An arginine in the middle of a strongly basic helix marks this site on the ribonuclease P protein component from Alphaproteobacteria. Facing it is a 69-residue minibinder. Every structure and binding effect here is computed, not measured.

Target sequence: MIKNGDTVDKKKFLLEKITKHADYAEMKKGYKISTPGFILQGKPRTDDNLINLNVARYGITCSKRIGNAVRRNRAKRRLRSLVANILPSSGLKGWDYVLIGKINSTENLPFHILKEDLTAALTKMYHRTDKEIEKY

Starting binder sequence: MSKKFKKIVKFLKEIVKDFPKKDRKALIKILKKAKNIKELKKGFSSYKTDDPDSKEDIPYLIEYILLFQ

Predicted complex (target, then binder):
């Protein structure tokens, strides 16, 4: 039971952007969950540097297949806003996350649905990690 | 001006770049003027857009700002 400030304290953290192409490529080694409005990739970093372990990072990928510049920009800002609203509370320090946009649905699904789907996808992803630990 | 506030403004600038030109210009002006979270919230909440997509999307930026009040 959590009655003190643990659940309501300001443990929300700021995110850092994934900037290196190689770090995006490393996401293939992690967990991947498809939702109606985006694909979530996530993985813990294997870097032993304690500074890197104290931050969560994010990336957004929206291919040109989504549509023209207006449509791509709408998809990108919705995914960035989605990351901003969910990961500071539900992300894990020491992890990298990439959201990959989908044709039509990233742009057009109601935002509350995107939020529900990201939250559920994160929960599912973390349960996979827990099951791997339980094998031992 | 705190390091945390500067990071919040930087994050918001990344999202605002993807807005239509008129909205982008207005939101950038708000971001440059605001000195704290209260002023960011007031500025974004007071701005009126005539673009339907921006009208839906700007509240999500306000939700982000509110995480840090």
């Amino acid at each position: 039971m959590i009655k003190n400030g643990d659940t309501v304290d300001k443990k929300k953290f700021l995110l850092e952007k994934i900037t290196k192409h190689a770090d995006y490529a490393e996401m293939k080694k992690g967990y991947k969950i498809s939702t109606p409005g985006f694909i979530l990739q996530g993985k813990p970093r294997t870097d032993d540097n304690l500074i890197n372990l104290n931050v969560a990072r994010y990336g957004i990928t929206c291919s040109k297949r989504i549509g023209n510049a207006v449509r791509r920009n709408r998809a990108k800002r919705r995914l960035r806003s989605l990351v901003a609203n969910i990961l500071p509370s539900s992300g894990l320090k020491g992890w990298d996350y990439v959201l990959i946009g989908k044709i039509n649905s990233t742009e057009n699904l109601p935002f509350h649905i995107l939020k529900e789907d990201l939250t559920a996808a994160l929960t599912k992803m973390y349960h996979r990690t827990d099951k791997e630990i339980e094998k031992y | 001006m705190s390091k945390k506030f500067k990071k919040i403004v930087k994050f918001l600038k990344e999202i605002v770049k993807d807005f239509p030109k008129k909205d982008r210009k207005a939101l950038i002006k708000i971001l440059k003027k605001a000195k704290n979270i209260k002023e960011l919230k007031k500025g974004f909440s007071s701005y009126k857009t005539d673009d339907p997509d921006s009208k839906e999307d700007i509240p999500y930026l306000i939700e982000y700002i509110l995480l840090f009040q």

That arginine, target Arg77, meets the binder's first and fourth helices and one of its loops. Both helices also extend toward target Leu14 and Ala84. Each round mutates the parent, meaning the best binder so far, and is judged against it.

Round 1. How do p.Phe19Asn and p.Gln69Lys together alter the interaction with the target?

Result: The predicted interaction is greatly diminished, and the parent stays. Binder Phe19 rests against target Arg77 from a loop, while binder Gln69 has no lasting partner. The mutant cannot be placed reliably. Losing an aromatic face beside the arginine is a plausible cause, although the mutations are not tested separately.

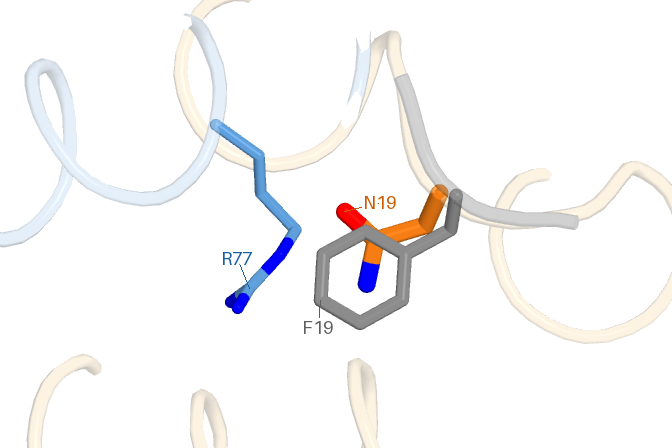
The site of p.Phe19Asn near target Arg77, with the old side chain gray, the new one orange and the target's residues blue. Only one of the repeated predictions is pictured each time, with dashes for its possible hydrogen bonds; the text follows the consensus of the predictions, so the two can differ.

Round 2. Following p.Phe11Asn and p.Phe68Leu, how does the binder compare with the parent?

Result: It is predicted to bind far worse and is dropped. In the parent, Phe11 lies against target Leu15, Tyr58 and Ala84, and binder Phe68 against target Leu14. No dependable complex emerges for the mutant. A small polar amide probably suits the first patch poorly, but either lost ring could matter.

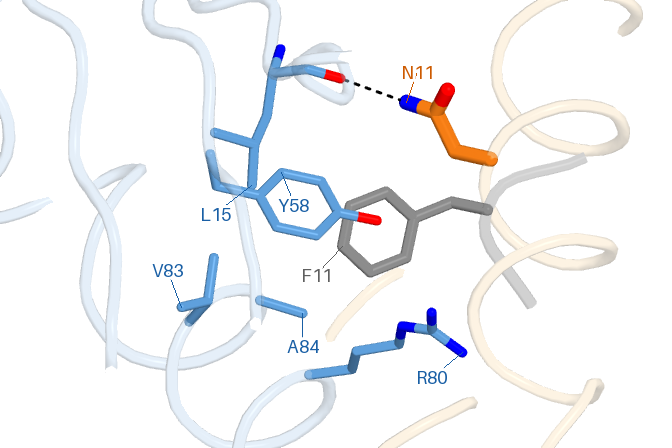
The site of p.Phe11Asn among target Leu15, Tyr58, Arg80, Val83 and Ala84.

Round 3. Would you expect p.Glu14Asp to push affinity up or down?

Result: Predicted affinity goes sharply down, so binder Glu14 stays. From helix 1, this glutamate forms a salt bridge with target Lys17. Aspartate keeps it, adding a bridge to target Arg80 and a hydrogen bond to Tyr58. Elsewhere, however, binder Ile15 leaves target Arg77 and binder Asp57 loses target Arg78. The shorter acid may gain its local contacts at the expense of the wider fit.

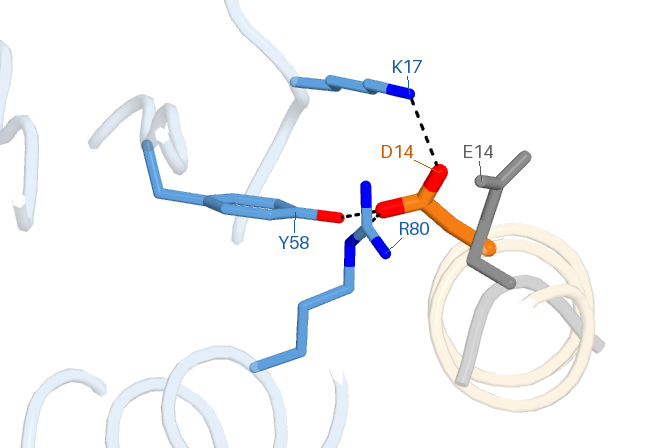
The site of p.Glu14Asp beside target Lys17, Tyr58 and Arg80.

Round 4. Does p.Leu67Asp leave binding unchanged?

Result: No, computed binding falls steeply, and the parent stands. Binder Leu67, near the end of helix 4, nestles against target Lys12 and Pro88, whereas the mutant has no trustworthy placement. A nearby lysine might seem to invite an acid, but a short carboxylate is costly to strip of water and probably fits badly beside proline.

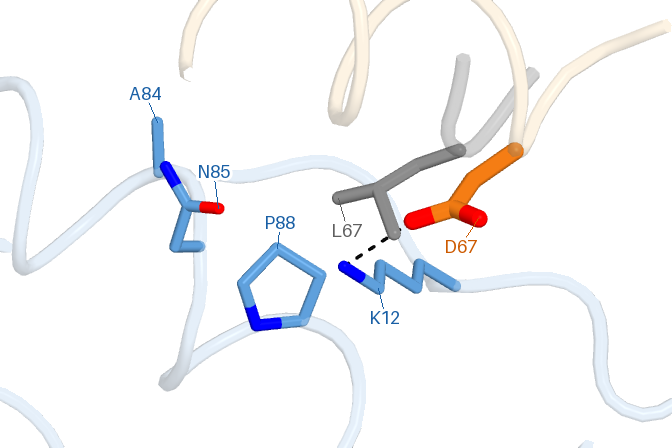
The site of p.Leu67Asp with target Lys12, Ala84, Asn85 and Pro88.

Round 5. Do p.Tyr64Phe and p.Leu67Gln reduce the binder's affinity?

Result: No, they greatly raise predicted affinity, and both enter the parent. Binder Phe64 keeps tyrosine's contact with target Ala84 and also reaches target Phe13. Binder Gln67 exchanges leucine's packing for hydrogen bonds to target Asn85, including its backbone. Binder Lys4 and Lys7 shift from target Leu14 to target Lys11 and Phe13, respectively, and binder Phe68 also leaves Leu14. A less polar ring and a neutral amide could each help, and this round cannot divide the credit.

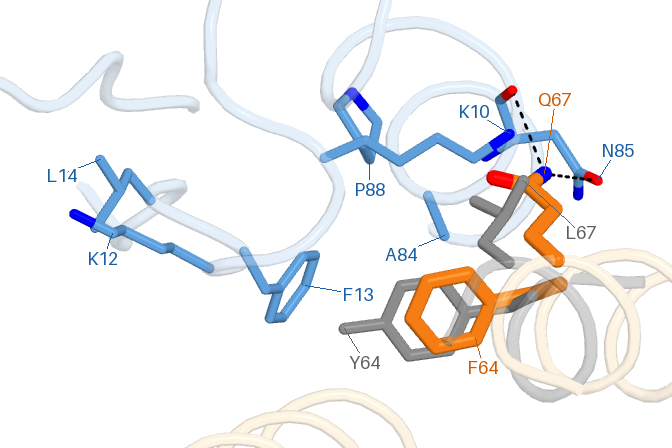
The sites of p.Tyr64Phe and p.Leu67Gln near target Lys12, Phe13, Leu14, Ala84, Asn85 and Pro88.

Round 6. What is the verdict on p.Asp18Ala?

Result: It is predicted to be beneficial and is carried forward. Binder Asp18, in helix 1, forms salt bridges with target Lys76 and Arg80. Alanine gives these up but still touches target Asn73 and Arg77, keeping the backbone hydrogen bond to the latter. Binder Glu14 gains packing against target Lys17 and a backbone hydrogen bond to Arg80. A small, helix-favoring residue may seat this helix better.

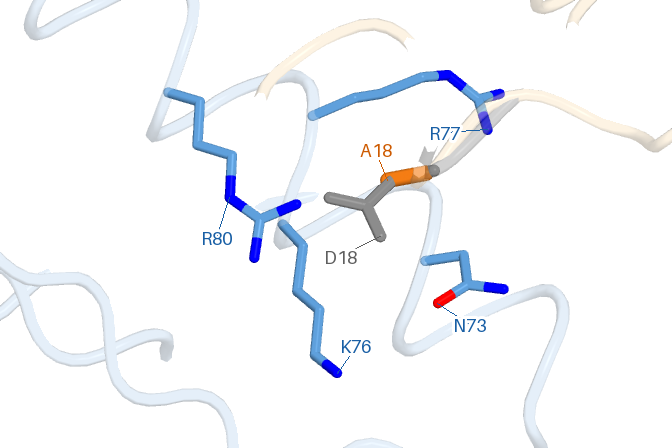
The site of p.Asp18Ala facing target Asn73, Lys76, Arg77 and Arg80.

Round 7. How does p.Phe64Tyr alter the interaction?

Result: The modelled interaction is much diminished, so binder Phe64 remains. In the current parent it touches target Leu14 and Ala84, while tyrosine retains only Ala84. Binder Phe11, Ile15 and Asp57 also lose contacts. The hydroxyl seems unwelcome on this nonpolar patch. This reversal isolates position 64 and supports its contribution in round 5.

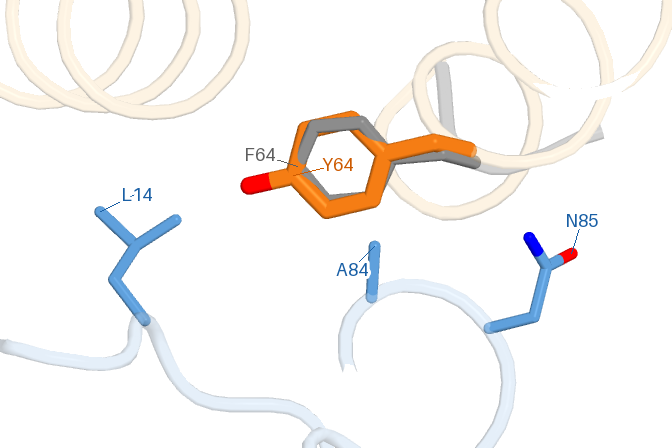
The site of p.Phe64Tyr beside target Leu14, Ala84 and Asn85.

Round 8. After p.Ile15Glu and p.Asp53Ile, how does binding compare with the parent's?

Result: Predicted binding is far worse, and neither mutation is kept. Binder Ile15 leans on target Arg77 and Arg80, and binder Asp53 pairs with target Arg74. The mutant's position on the target is uncertain. Arginines offer hydrocarbon stems as well as charge, so an acid may replace isoleucine poorly, though removing the polar group at position 53 could also hurt.

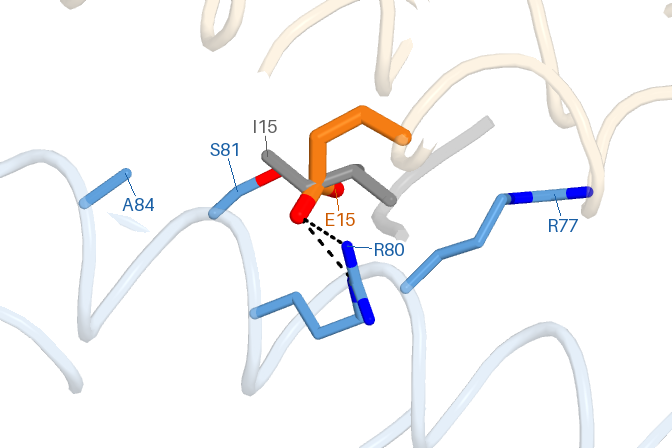
The site of p.Ile15Glu near target Arg77, Arg80, Ser81 and Ala84.

Round 9. In your view, do p.Asp53Asn and p.Lys55Gln move affinity up or down?

Result: Computed affinity goes up, making this the new parent. Binder Asn53 still lies against target Arg74, with a hydrogen bond replacing the salt bridge. Binder position 55, also in helix 4, has no persistent target contact before or after. Removing an acid and a base together preserves net charge, but the contacts do not explain the gain.

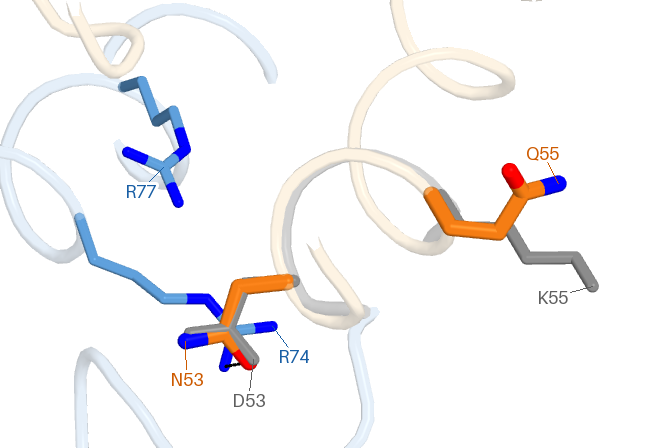
The sites of p.Asp53Asn and p.Lys55Gln with target Arg74 and Arg77.

Round 10. Is binding unchanged by p.Asp57Ser and p.Leu61Ile?

Result: No, predicted binding drops heavily, and the pair is discarded. Binder Asp57 forms salt bridges with target Arg74, Arg77 and Arg78, whereas binder Leu61 only grazes target Ser81. The mutant finds no convincing bound arrangement. Taking the charge out of that arginine cluster seems the likelier cause, though isoleucine's branching could also strain helix 4.

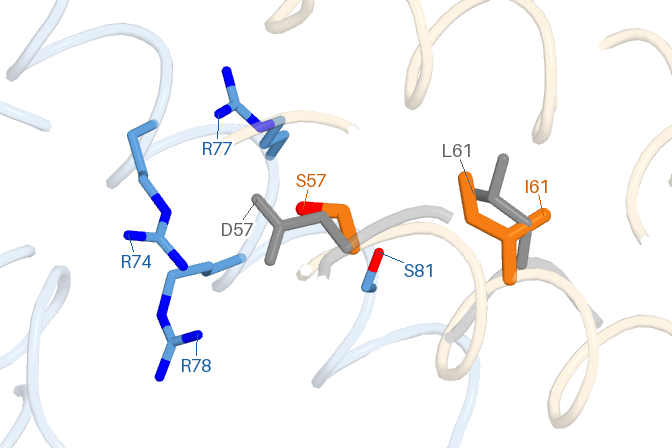
The p.Asp57Ser and p.Leu61Ile mutant overlaid on the parent's pose, with target Arg74, Arg77, Arg78 and Ser81.

Round 11. Do p.Lys7Leu and p.Ile15Met lower affinity for the target?

Result: Yes, they greatly lower predicted affinity, so the parent holds. Binder position 7 switches from target Leu14 to Phe13, and binder position 15 from target Arg77 and Arg80 to Ser81 and Ala84. Backbone hydrogen bonds involving binder Glu14 and Tyr60 disappear. Both new side chains find partners, but perhaps by shifting helix 1 into a poorer alignment.

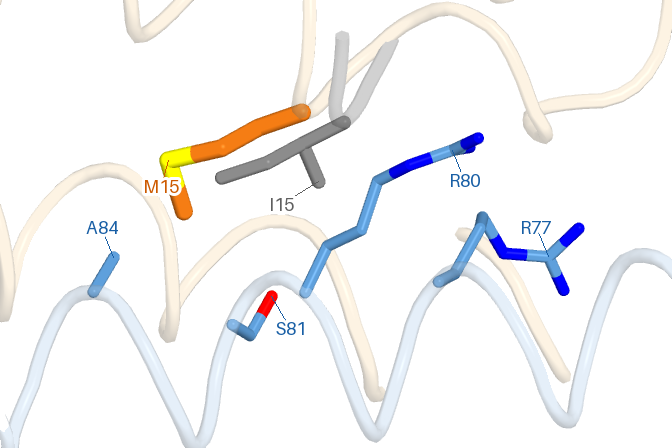
The site of p.Ile15Met among target Arg77, Arg80, Ser81 and Ala84.

Round 12. What is your verdict on p.Tyr60Phe?

Result: The predicted effect is about neutral, and the parent keeps Tyr60. Either residue rests on target Phe111 and makes a backbone hydrogen bond to target Asn85. The ring and main chain appear to do the work here, leaving the hydroxyl dispensable.

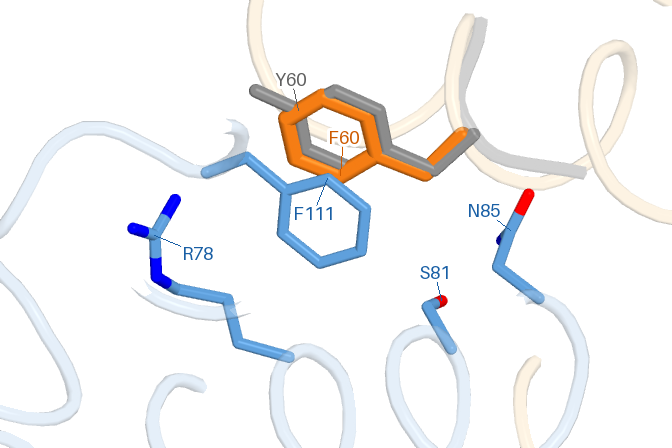
The site of p.Tyr60Phe near target Arg78, Ser81, Asn85 and Phe111.

Round 13. What do p.Asn53Tyr and p.Gln67Leu do to the interaction?

Result: They severely diminish the computed interaction and are left behind. In the parent, Asn53 hydrogen-bonds to target Arg74, while binder Gln67 touches target Lys12 and Asn85 and bonds to the backbone of Ala84. The mutant's contacts cannot be assigned confidently. Since the starting binder accommodates Leu67, suspicion leans toward the bulky tyrosine, but losing either amide may count.

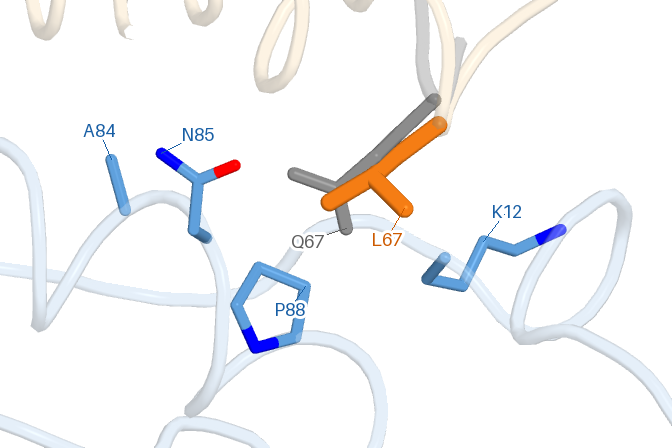
The site of p.Gln67Leu beside target Lys12, Ala84, Asn85 and Pro88.

Round 14. With p.Phe19Lys and p.Glu56Phe, how does the binder compare with its parent?

Result: It is expected to bind far worse and is set aside. Binder Phe19 covers target Arg77, and binder Glu56 forms salt bridges with target Arg74 and Arg78. The mutant yields no reliable complex. Adding a positive charge while removing a negative one probably works against this basic surface, as may the loss of the loop's ring.

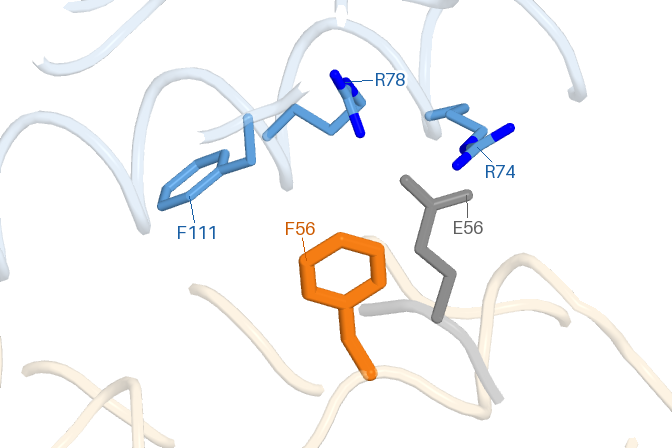
The p.Glu56Phe site, with the mutant overlaid on the parent's pose, near target Arg74, Arg78 and Phe111.

Round 15. Which way do you think p.Ile8Leu and p.Glu14Asp push affinity?

Result: Modelled affinity goes far down, and the parent is retained. Binder Ile8 sits against target Leu14, while leucine merely brushes target Phe13. Binder Asp14 again adds bonds to target Arg80 and Tyr58, but binder Lys7 loses target Leu14 and binder Phe68 loses target Lys12. Round 3 suggests that the shorter acid could suffice for the decline, without clearing the leucine.

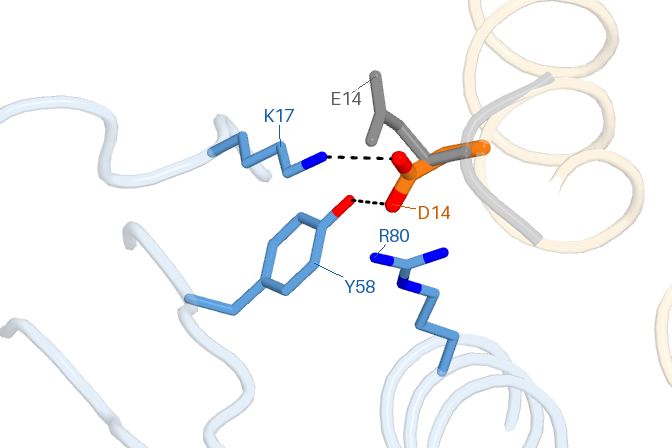
The site of p.Glu14Asp facing target Lys17, Tyr58 and Arg80.

Round 16. Does binding stay the same after p.Phe64Val?

Result: No, predicted binding weakens greatly, so binder Phe64 is kept. Valine touches target Ala84 but no longer reaches target Leu14, which also loses binder Lys7 and Ile8. Taken with the tyrosine result, this suggests that the position needs both a ring's reach and a nonpolar tip.

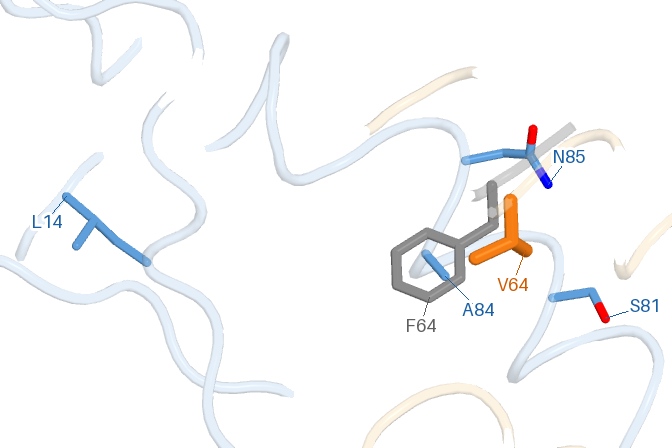
The site of p.Phe64Val with target Leu14, Ser81, Ala84 and Asn85.

Round 17. Do p.Ile15Arg and p.Ser54Ala reduce affinity?

Result: Yes, predicted affinity is much reduced, and neither is adopted. Binder Ile15 lies along target Arg77 and Arg80, while binder Ser54 only skims Arg77. The mutant has no well-defined placement. Another arginine would plausibly be repelled here. Glutamate and methionine also fare badly at position 15, suggesting that shape matters too, though each replacement comes with a second mutation.

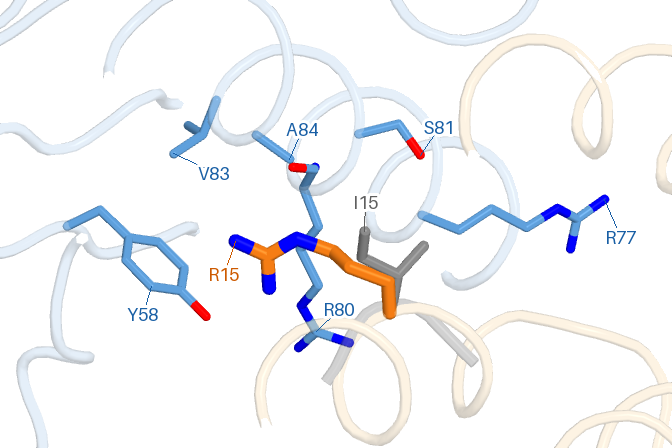
The p.Ile15Arg site, with the mutant overlaid on the parent's pose, near target Tyr58, Arg77, Arg80, Ser81 and Ala84.

Round 18. What is the verdict on p.Ala18Phe with p.Asp57Gln?

Result: The pair is predicted to be highly detrimental, and the parent stays. Binder Ala18 fits against target Asn73 and Arg77, and binder Asp57 engages target Arg74, Arg77 and Arg78. How the mutant would sit is unresolved. A large ring may crowd alanine's place, and glutamine cannot form salt bridges, so either mutation could be responsible.

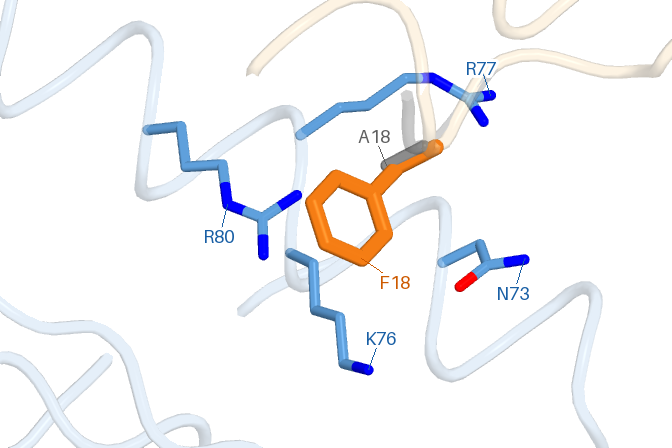
The p.Ala18Phe site, with the mutant overlaid on the parent's pose, beside target Asn73, Lys76, Arg77 and Arg80.

The best design overall comes from round 9 and carries p.Asp18Ala, p.Asp53Asn, p.Lys55Gln, p.Tyr64Phe and p.Leu67Gln. It is predicted to bind far better than the starting binder, with a confidently modelled interface.

Final binder sequence: MSKKFKKIVKFLKEIVKAFPKKDRKALIKILKKAKNIKELKKGFSSYKTDDPNSQEDIPYLIEFILQFQ

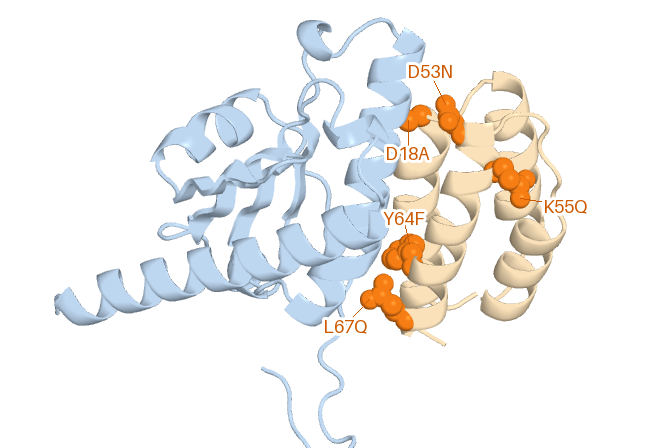
The whole final complex, with the target pale blue, the binder pale orange and side chains that differ from the start as orange spheres.

Against the target's Arg74, Arg77 and Arg78, the predictions favor a binder with acids at positions 56 and 57, while a neutral asparagine serves at 53. They also favor nonpolar cover for target Arg77 from binder Ile15 and Phe19. These preferences all rest on paired mutations. Single mutations support alanine over aspartate at binder position 18, and glutamate over aspartate at 14, opposite target Lys17.

Around target Leu14 and Ala84, the clearest predicted preference is phenylalanine at binder position 64. The favored design accompanies it with nonpolar Ile8, Phe11 and Phe68 and a hydrogen-bonding Gln67. Either tyrosine or phenylalanine at binder position 60 suits target Phe111. The predictions argue against a hydroxyl or a small side chain at binder position 64, against aspartate at 67 and, less directly, against positive charge at 15 or 19 and bulk at 18. Even on so basic a target, they disfavor adding a salt bridge at the cost of the surrounding fit.